Q: The target is a DUF4440 domain-containing protein from Bacteroidota.

Target sequence: METAEEELIQFEKQWNKAIVGNNVDEIAKFMSADWIIVGSDGITTKSAFLDSVRSGVVKHNRMDAEEMTVKVYENTGIVISLGTSAGAYNDQSFELYEWSSSTYIKKDQKWQCISTMVTAATQKTA

Starting binder: SELQEFIREQQRRDQEELRRLLRQLREQRAKGDGAEARIATFIITQNIDSLLQQMRDFYEEYVLPQ

Predicted structure:
Amino acid sequence: METAEEELIQFEKQWNKAIVGNNVDEIAKFMSADWIIVGSDGITTKSAFLDSVRSGVVKHNRMDAEEMTVKVYENTGIVISLGTSAGAYNDQSFELYEWSSSTYIKKDQKWQCISTMVTAATQKTA
Amino acid sequence: SELQEFIREQQRRDQEELRRLLRQLREQRAKGDGAEARIATFIITQNIDSLLQQMRDFYEEYVLPQ
Repeated sequence: METAEEELIQFEKQWNKAIVGNNVDEIAKFMSADWIIVGSDGITTKSAFLDSVRSGVVKHNRMDAEEMTVKVYENTGIVISLGTSAGAYNDQSFELYEWSSSTYIKKDQKWQCISTMVTAATQKTA
Repeated sequence: SELQEFIREQQRRDQEELRRLLRQLREQRAKGDGAEARIATFIITQNIDSLLQQMRDFYEEYVLPQ
């Protein structure tokens, strides 16, 4: 029997896999209609994110999580992840080492991500 | 010393990369604020933030103890 924490860990891992698959319809399944992502440039909407994948402007080729910390209160969950995302935008490579915080709601027995916030991570020394 | 040259060369490379990313950001912003422009500026700014963090990490590891 899976706990809510285990469900969210698997949910985010599946979402990361969908993102690396660069399939708009699969990626969208994990996101609420009003999902946003926040970084230092401000807020980016779900439609803007998905349009960039659809057009091929953004492609991910790697999303590796080193750590996940999960907090669940009733039907709300937060997954804090440390990891790398990599790919290309307009054919120029990117590789980001980031902390992310994603907020999830469970509605009708299904989790959805409603927001993600990212910040640059300090490199861990070996 | 070899250590001082290592530090100078790494800082030079990081500064050059930062200038490159800042040019990319200016060029991208000049293209307007459409949905695709938003995602590109998002990624470029995350690259800049990541580089700045790496520069701080390098400073703390190699420069500050000197």

A: All structures and outcomes here come from computational prediction rather than measurement, and real binding may differ.

Q: What does Ser50Val do in the binder's second helix?

A: It scores far below the starting design. Ser50 only grazes the target's Glu95, Tyr97 and Ala120, yet with valine the binder has no reliable predicted placement. Such light contacts don't explain the drop.

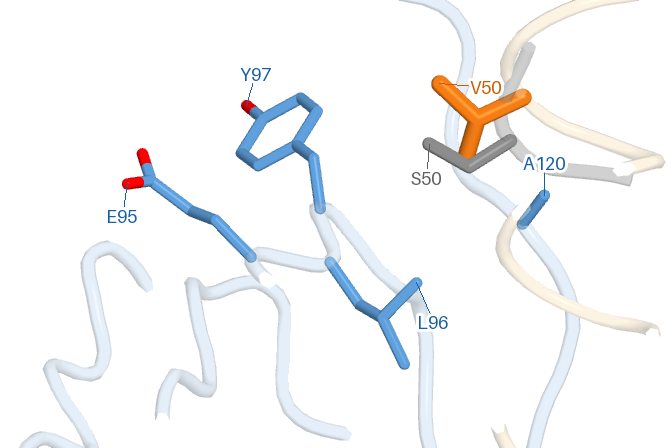
Ser50Val, with the old side chain in gray, the new one in orange, and target Glu95, Leu96, Tyr97 and Ala120 in blue. Throughout, dashed lines are the polar contacts of just the one model drawn; some don't hold up in repeat predictions, and the text doesn't count them.

Q: And Phe42Trp, on the same helix?

A: That mutant scores below the start. Phe42 rests against Ile37, Gly39 and Val118 in the target's strands. The mutant's pose is uncertain, but the larger tryptophan ring may fit that surface poorly.

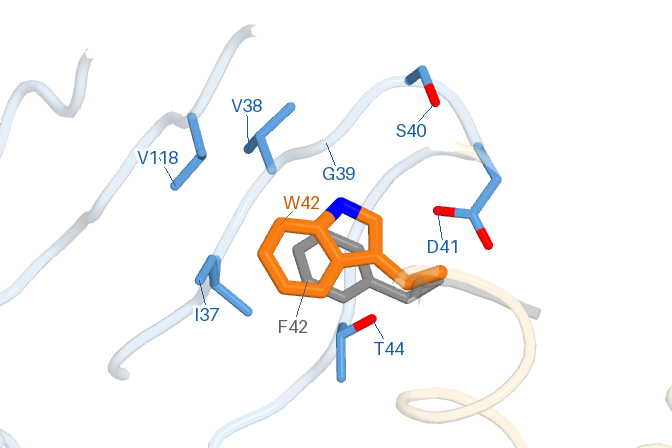
Phe42Trp beside target Ile37, Gly39 and Val118.

Q: How do Arg38Glu and Asp57Leu fare together?

A: They score far below the start. Arg38 forms a salt bridge with target Asp41 and a hydrogen bond to the target backbone at Ile43. Further along the second helix, Asp57 meets target Thr122 and bonds to the backbone of Gln123. No dependable pose emerges for the mutant. Charge repulsion from Asp41 is plausible, but either substitution could be responsible.

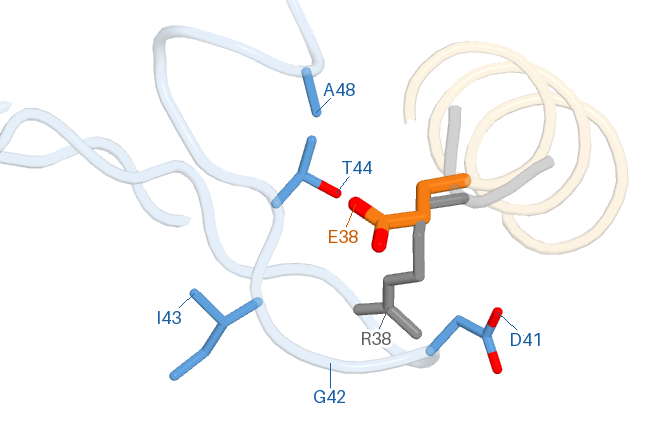
Arg38Glu with target Asp41 and Ile43.

Q: What about Gln54Leu?

A: It falls far below the start, and its placement is unclear. Gln54, on the second helix, merely brushes target Gln123, so the contacts leave this unexplained.

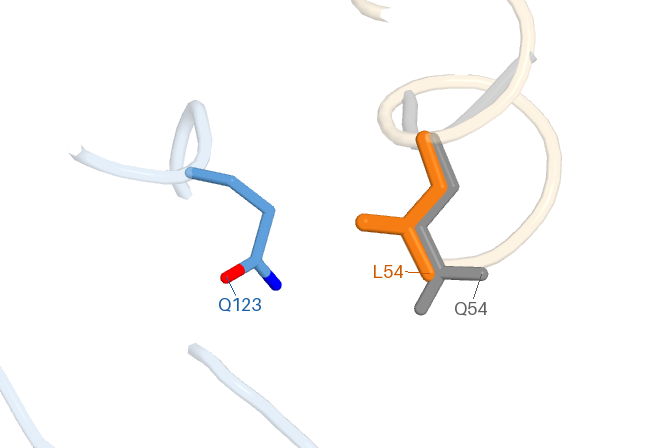
Gln54Leu laid onto the earlier pose, near target Gln123.

Q: Suppose Gln46Met is paired with Glu61Ser?

A: The pair scores below the start, without a trustworthy pose. Gln46 lies against target Leu96 and hydrogen-bonds to Glu98 and the Ser40 backbone, while binder Glu61 hardly reaches target Thr125. Methionine lacks the amide that makes those bonds, a possible cause that this mutant doesn't isolate.

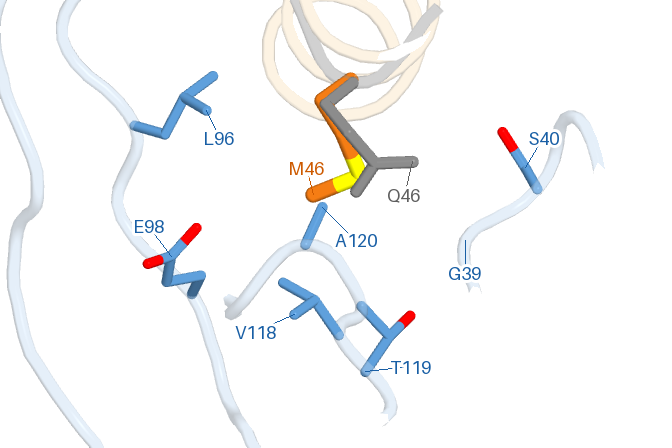
Gln46Met among target Ser40, Leu96 and Glu98.

Q: What happens with Arg29Glu, in the first helix?

A: The mutant scores far below the start. Arg29 makes a salt bridge with target Asp41. The new arrangement can't be predicted with confidence, but reversing the charge probably turns attraction into repulsion.

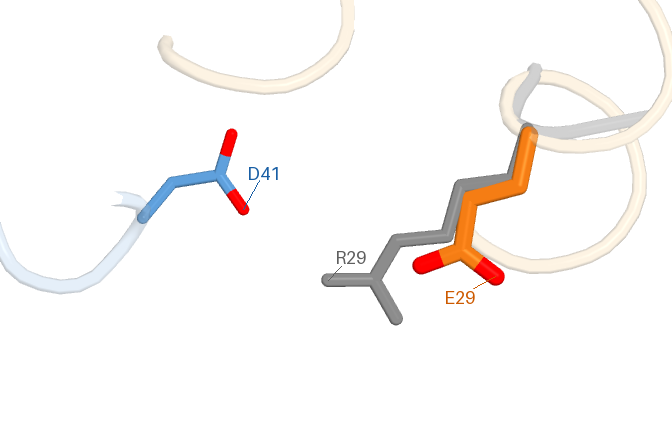
Arg29Glu laid onto the earlier pose, beside target Asp41.

Q: And Gln24Met, also in that helix?

A: It scores about level with the start and isn't kept. Hydrogen bonds to target Tyr89 and Gln92 give way to packing against Gln92, and contacts with target Ser55 and Val58 disappear elsewhere. The bonds from Gln24 therefore seem dispensable.

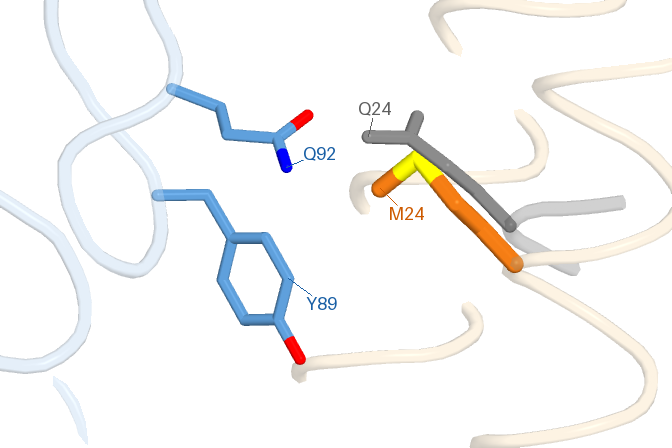
Gln24Met with target Tyr89 and Gln92.

Q: How does Asp49Ala compare?

A: It scores far below the start, which remains the current lead. Asp49, in the second helix, hydrogen-bonds to target Ser40. Alanine's methyl group cannot do that, which may be why the prediction finds no convincing pose.

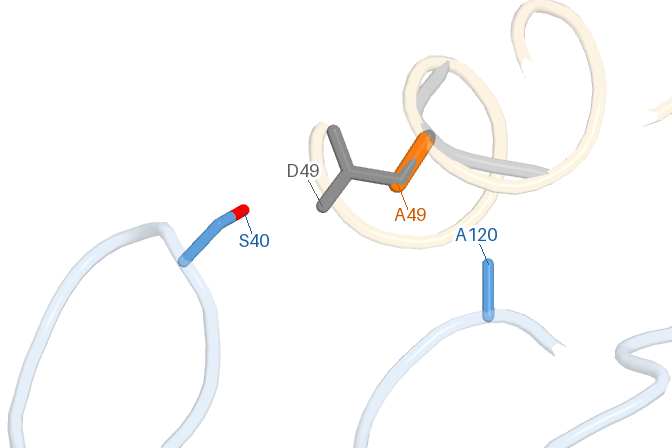
Asp49Ala laid onto the earlier pose, near target Ser40 and Ala120.

Q: What does Asn47Gln do?

A: It scores above the start and becomes the current lead. Asn47 only skims target Tyr89 and the strand from Ser93 to Leu96. Glutamine, longer by a methylene, settles against Phe94, so reach is the likely advantage. Elsewhere, binder Gln28 and Ala40 engage target Tyr89, and binder Gln46 meets target Val118. Binder Gln24 loses its bond to Tyr89, and contacts with target Ser55 and Val58 also drop out.

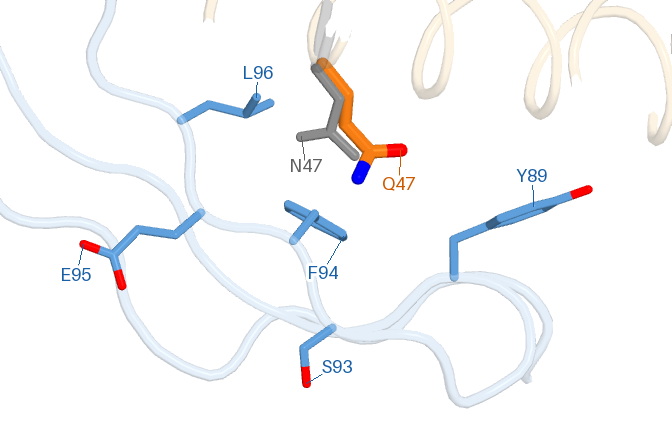
Asn47Gln alongside target Tyr89, Ser93, Phe94 and Leu96.

Q: What does Ser50Val do with Gln47 in place?

A: It scores about the same as the current lead and isn't carried forward. Valine turns serine's glancing contacts into packing against target Leu96 and Ala120, and binder Gln46 gains a hydrogen bond to target Glu98. The same substitution is very costly in the starting design, so its effect depends on the surrounding sequence.

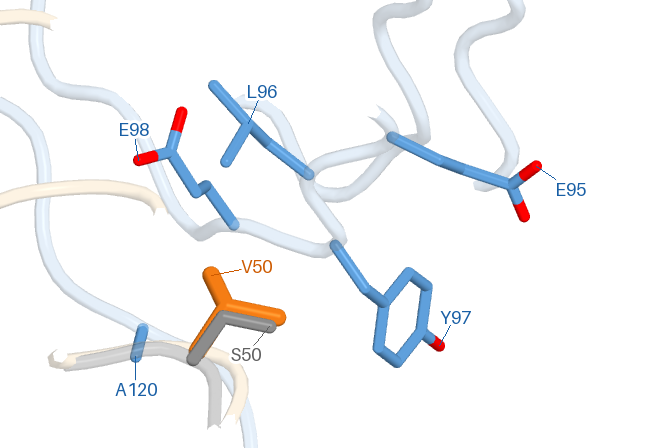
Ser50Val near target Leu96, Glu98 and Ala120.

Q: And Ile43Ser?

A: That scores far below the current lead. Ile43, in the second helix, nestles among target Val58, Tyr89 and Phe94. The mutant's pose is unresolved, but a small polar serine would presumably leave this hydrophobic patch unfilled.

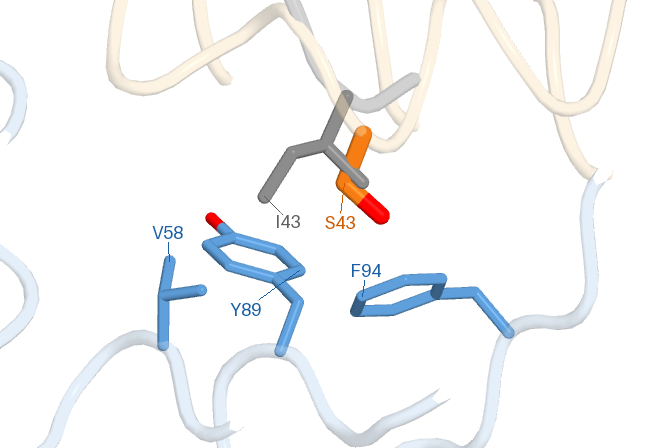
Ile43Ser laid onto the earlier pose, with target Val58, Tyr89 and Phe94.

Q: What comes of Gln24Leu with Ala40Ile?

A: Together they score above the current lead, and both are kept. Leu24 gives up the hydrogen bond to target Gln92 and makes only faint contact. Ala40 touches target Tyr89, whereas Ile40 spans both Tyr89 and Val57. Binder Ile39 and Ile44 gain packing on target Val58 and Tyr89, respectively. Binder Gln46 gains a bond to target Glu98, while binder Gln28 and Thr41 lose their bonds. Fuller hydrophobic coverage may explain the gain, though neither substitution can be credited alone.

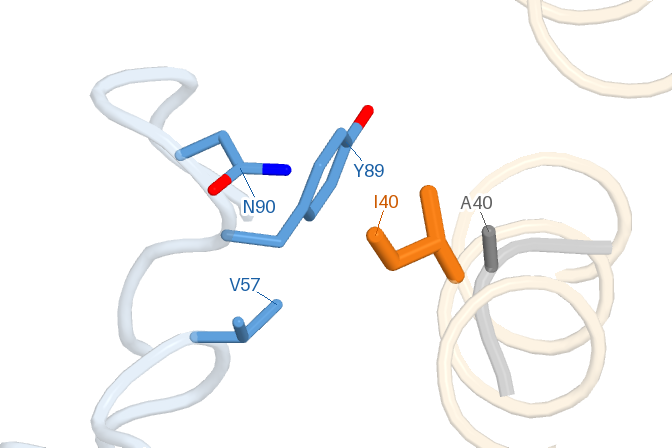
Ala40Ile beside target Val57, Tyr89 and Asn90.

Q: How about Arg38Lys with Gln46Leu?

A: This mutant scores below the current lead. Here Arg38 has only marginal contact with the target, as does its replacement. Leu46 keeps the packing against target Leu96 and Val118 and adds Thr119 and Ala120, but forfeits the hydrogen bonds to Ser40 and Glu98. Binder Gln47 and Asp57 also lose bonds to the target backbone, although binder Thr41 regains one to target Asp41. The added packing apparently doesn't make up for the polar losses.

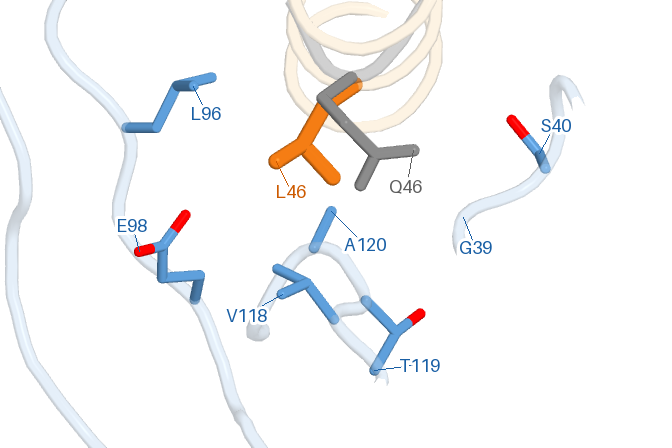
Gln46Leu among target Ser40, Leu96, Glu98 and Val118.

Q: And Gln46Phe with Gln47Thr?

A: They score far below the current lead. Phe46 presses on target Leu96, Glu98 and Val118 through Ala120, without glutamine's hydrogen bonds. In the current lead, Gln47 lies across target Tyr89, Phe94 and Leu96 and bonds to Tyr89 and the Ser93 backbone, whereas the shorter threonine scarcely reaches Leu96. Bonds to target Gln92, Thr122 and Gln123 vanish too. Covering an acidic group with a nonpolar ring and shortening residue 47 could both contribute.

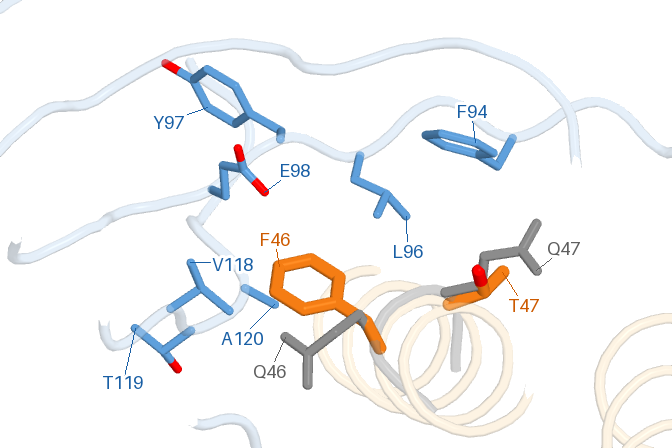
Gln46Phe and Gln47Thr with target Phe94, Leu96, Glu98 and Val118.

Q: Where does Ile44Met land?

A: It scores roughly even with the current lead, so Ile44 stays. Both side chains lean on target Tyr89 from the second helix, and binder Thr41 picks up a hydrogen bond to target Asp41 in the mutant. Either hydrophobic shape seems adequate.

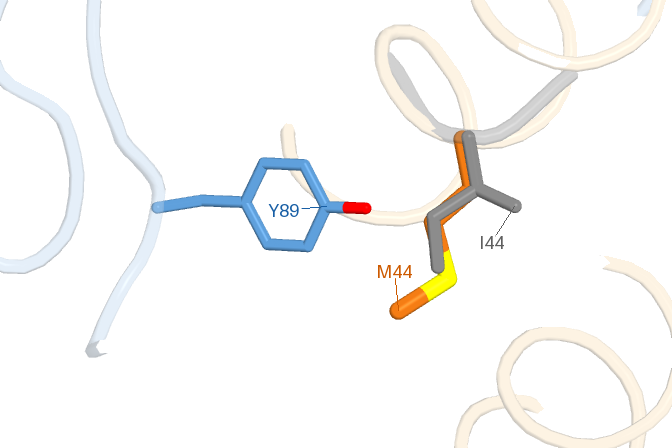
Ile44Met next to target Tyr89.

Q: What about Gln46Arg?

A: It scores above the current lead and takes its place. Arginine preserves the packing against target Leu96 and Val118 and replaces the hydrogen bond to Glu98 with a salt bridge. The bond to the Ser40 backbone goes, as does binder Phe42's contact with target Gly39. A long aliphatic stem with a positive tip seems well matched to a hydrophobic surface beside an acid.

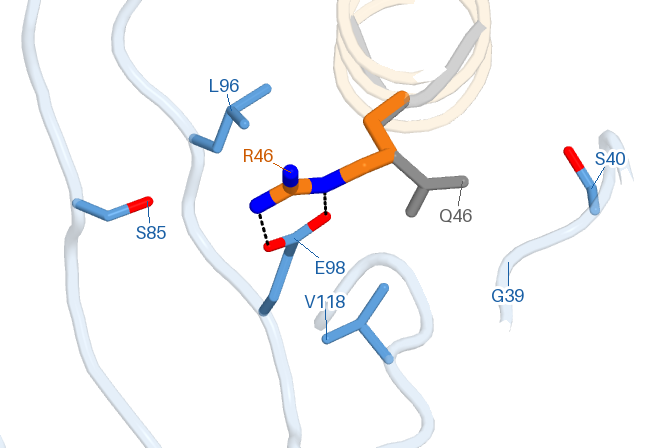
Gln46Arg among target Ser40, Leu96, Glu98 and Val118.

Q: How do Ile39Val and Ser50Val do together?

A: The pair scores above the current lead, and both carry forward. Ile39 contacts target Phe49, Ser52 and Val58, while the smaller valine sits against Ala48 and Ser52 on the target's helix. Val50 again packs against target Leu96 and Ala120, where serine makes little contact. Since Ser50Val alone is harmful or neutral in earlier backgrounds, the gain could come from Val39, the pairing or the changed surroundings.

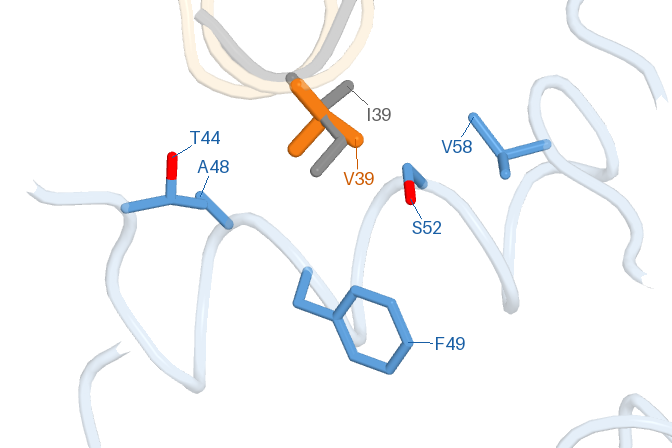
Ile39Val with target Ala48, Phe49, Ser52 and Val58.

Q: What is the effect of Arg46Asn?

A: The mutant scores below the current lead. Asparagine still touches target Leu96, but loses Val118 and offers Glu98 a hydrogen bond in place of a salt bridge. Binder Phe42 gains contact with target Gly39 and Val118, apparently too little to offset the lost charge and reach.

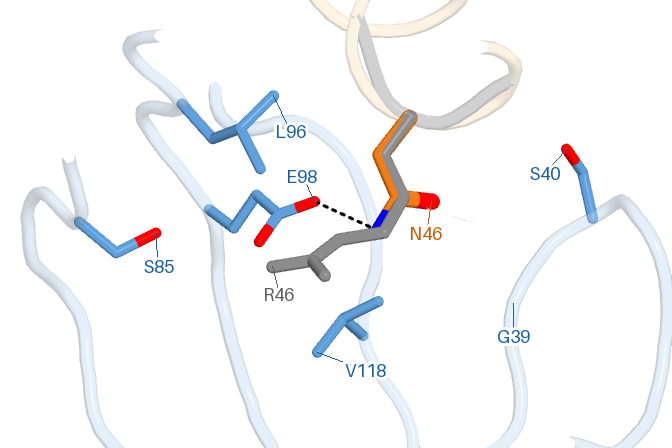
Arg46Asn near target Leu96, Glu98 and Val118.

Q: And Arg46Gln with Asp57Phe?

A: That combination scores below the current lead. Gln46 hydrogen-bonds to target Ser40 and Glu98 but lacks the salt bridge and the Val118 contact. Phe57 lies against target Thr122 and Lys124, giving up aspartate's bond to the Gln123 backbone, which binder Gln54 now makes. Binder Gln47 also loses its bond to target Ser93. The drop fits the earlier preference for arginine, though Phe57's share is unknown.

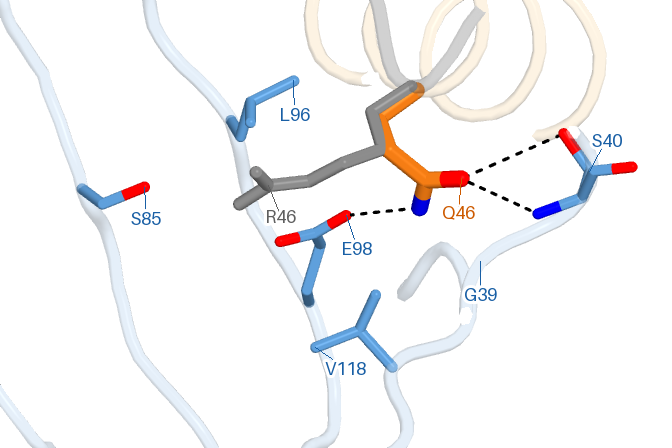
Arg46Gln beside target Ser40, Leu96 and Glu98.

Q: Which design ranks highest overall?

A: The one carrying Gln24Leu, Ile39Val, Ala40Ile, Gln46Arg, Asn47Gln and Ser50Val. It scores far above the start, and its interface is predicted with confidence.

Its sequence: SELQEFIREQQRRDQEELRRLLRLLREQRAKGDGAEARVITFIITRQIDVLLQQMRDFYEEYVLPQ

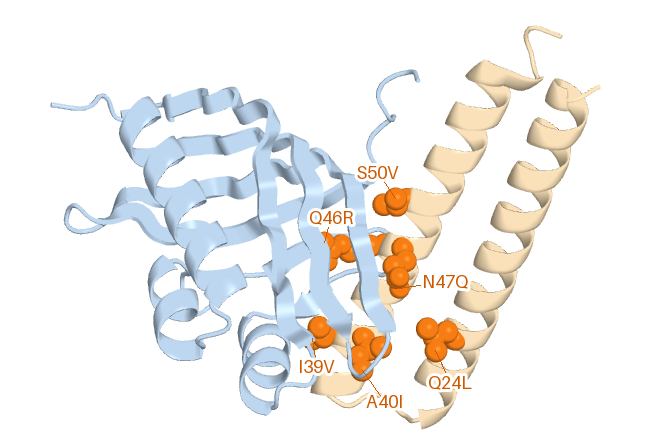
The final complex, with the target in pale blue, the binder in pale orange and side chains that differ from the start as orange spheres.

Q: So what does this target want from a binder?

A: The predictions favor an interface carried mainly by the binder's second helix. Hydrophobic side chains at binder positions 40, 43 and 44 cover the target's Val57, Val58, Tyr89 and Phe94, and glutamine at 47 has the reach to combine packing with hydrogen bonds beside them. Arginine is the preferred residue among those tried at 46, lying across target Leu96 and Val118 and pairing with Glu98. Phenylalanine suits position 42, against target Ile37, and valines at 39 and 50 are favored as a pair. Positions 24 and 44 allow some variation.

Around that core, the predictions favor keeping binder Arg29 and Arg38 near target Asp41, binder Asp49 at target Ser40, and binder Gln53 and Asp57 along the target's Thr122 and Gln123. They disfavor acidic residues facing Asp41, tryptophan at 42, serine at 43, alanine at 49 and leucine at 54. Nonpolar residues at 46 and threonine at 47 also look best avoided, though that evidence comes only from paired substitutions.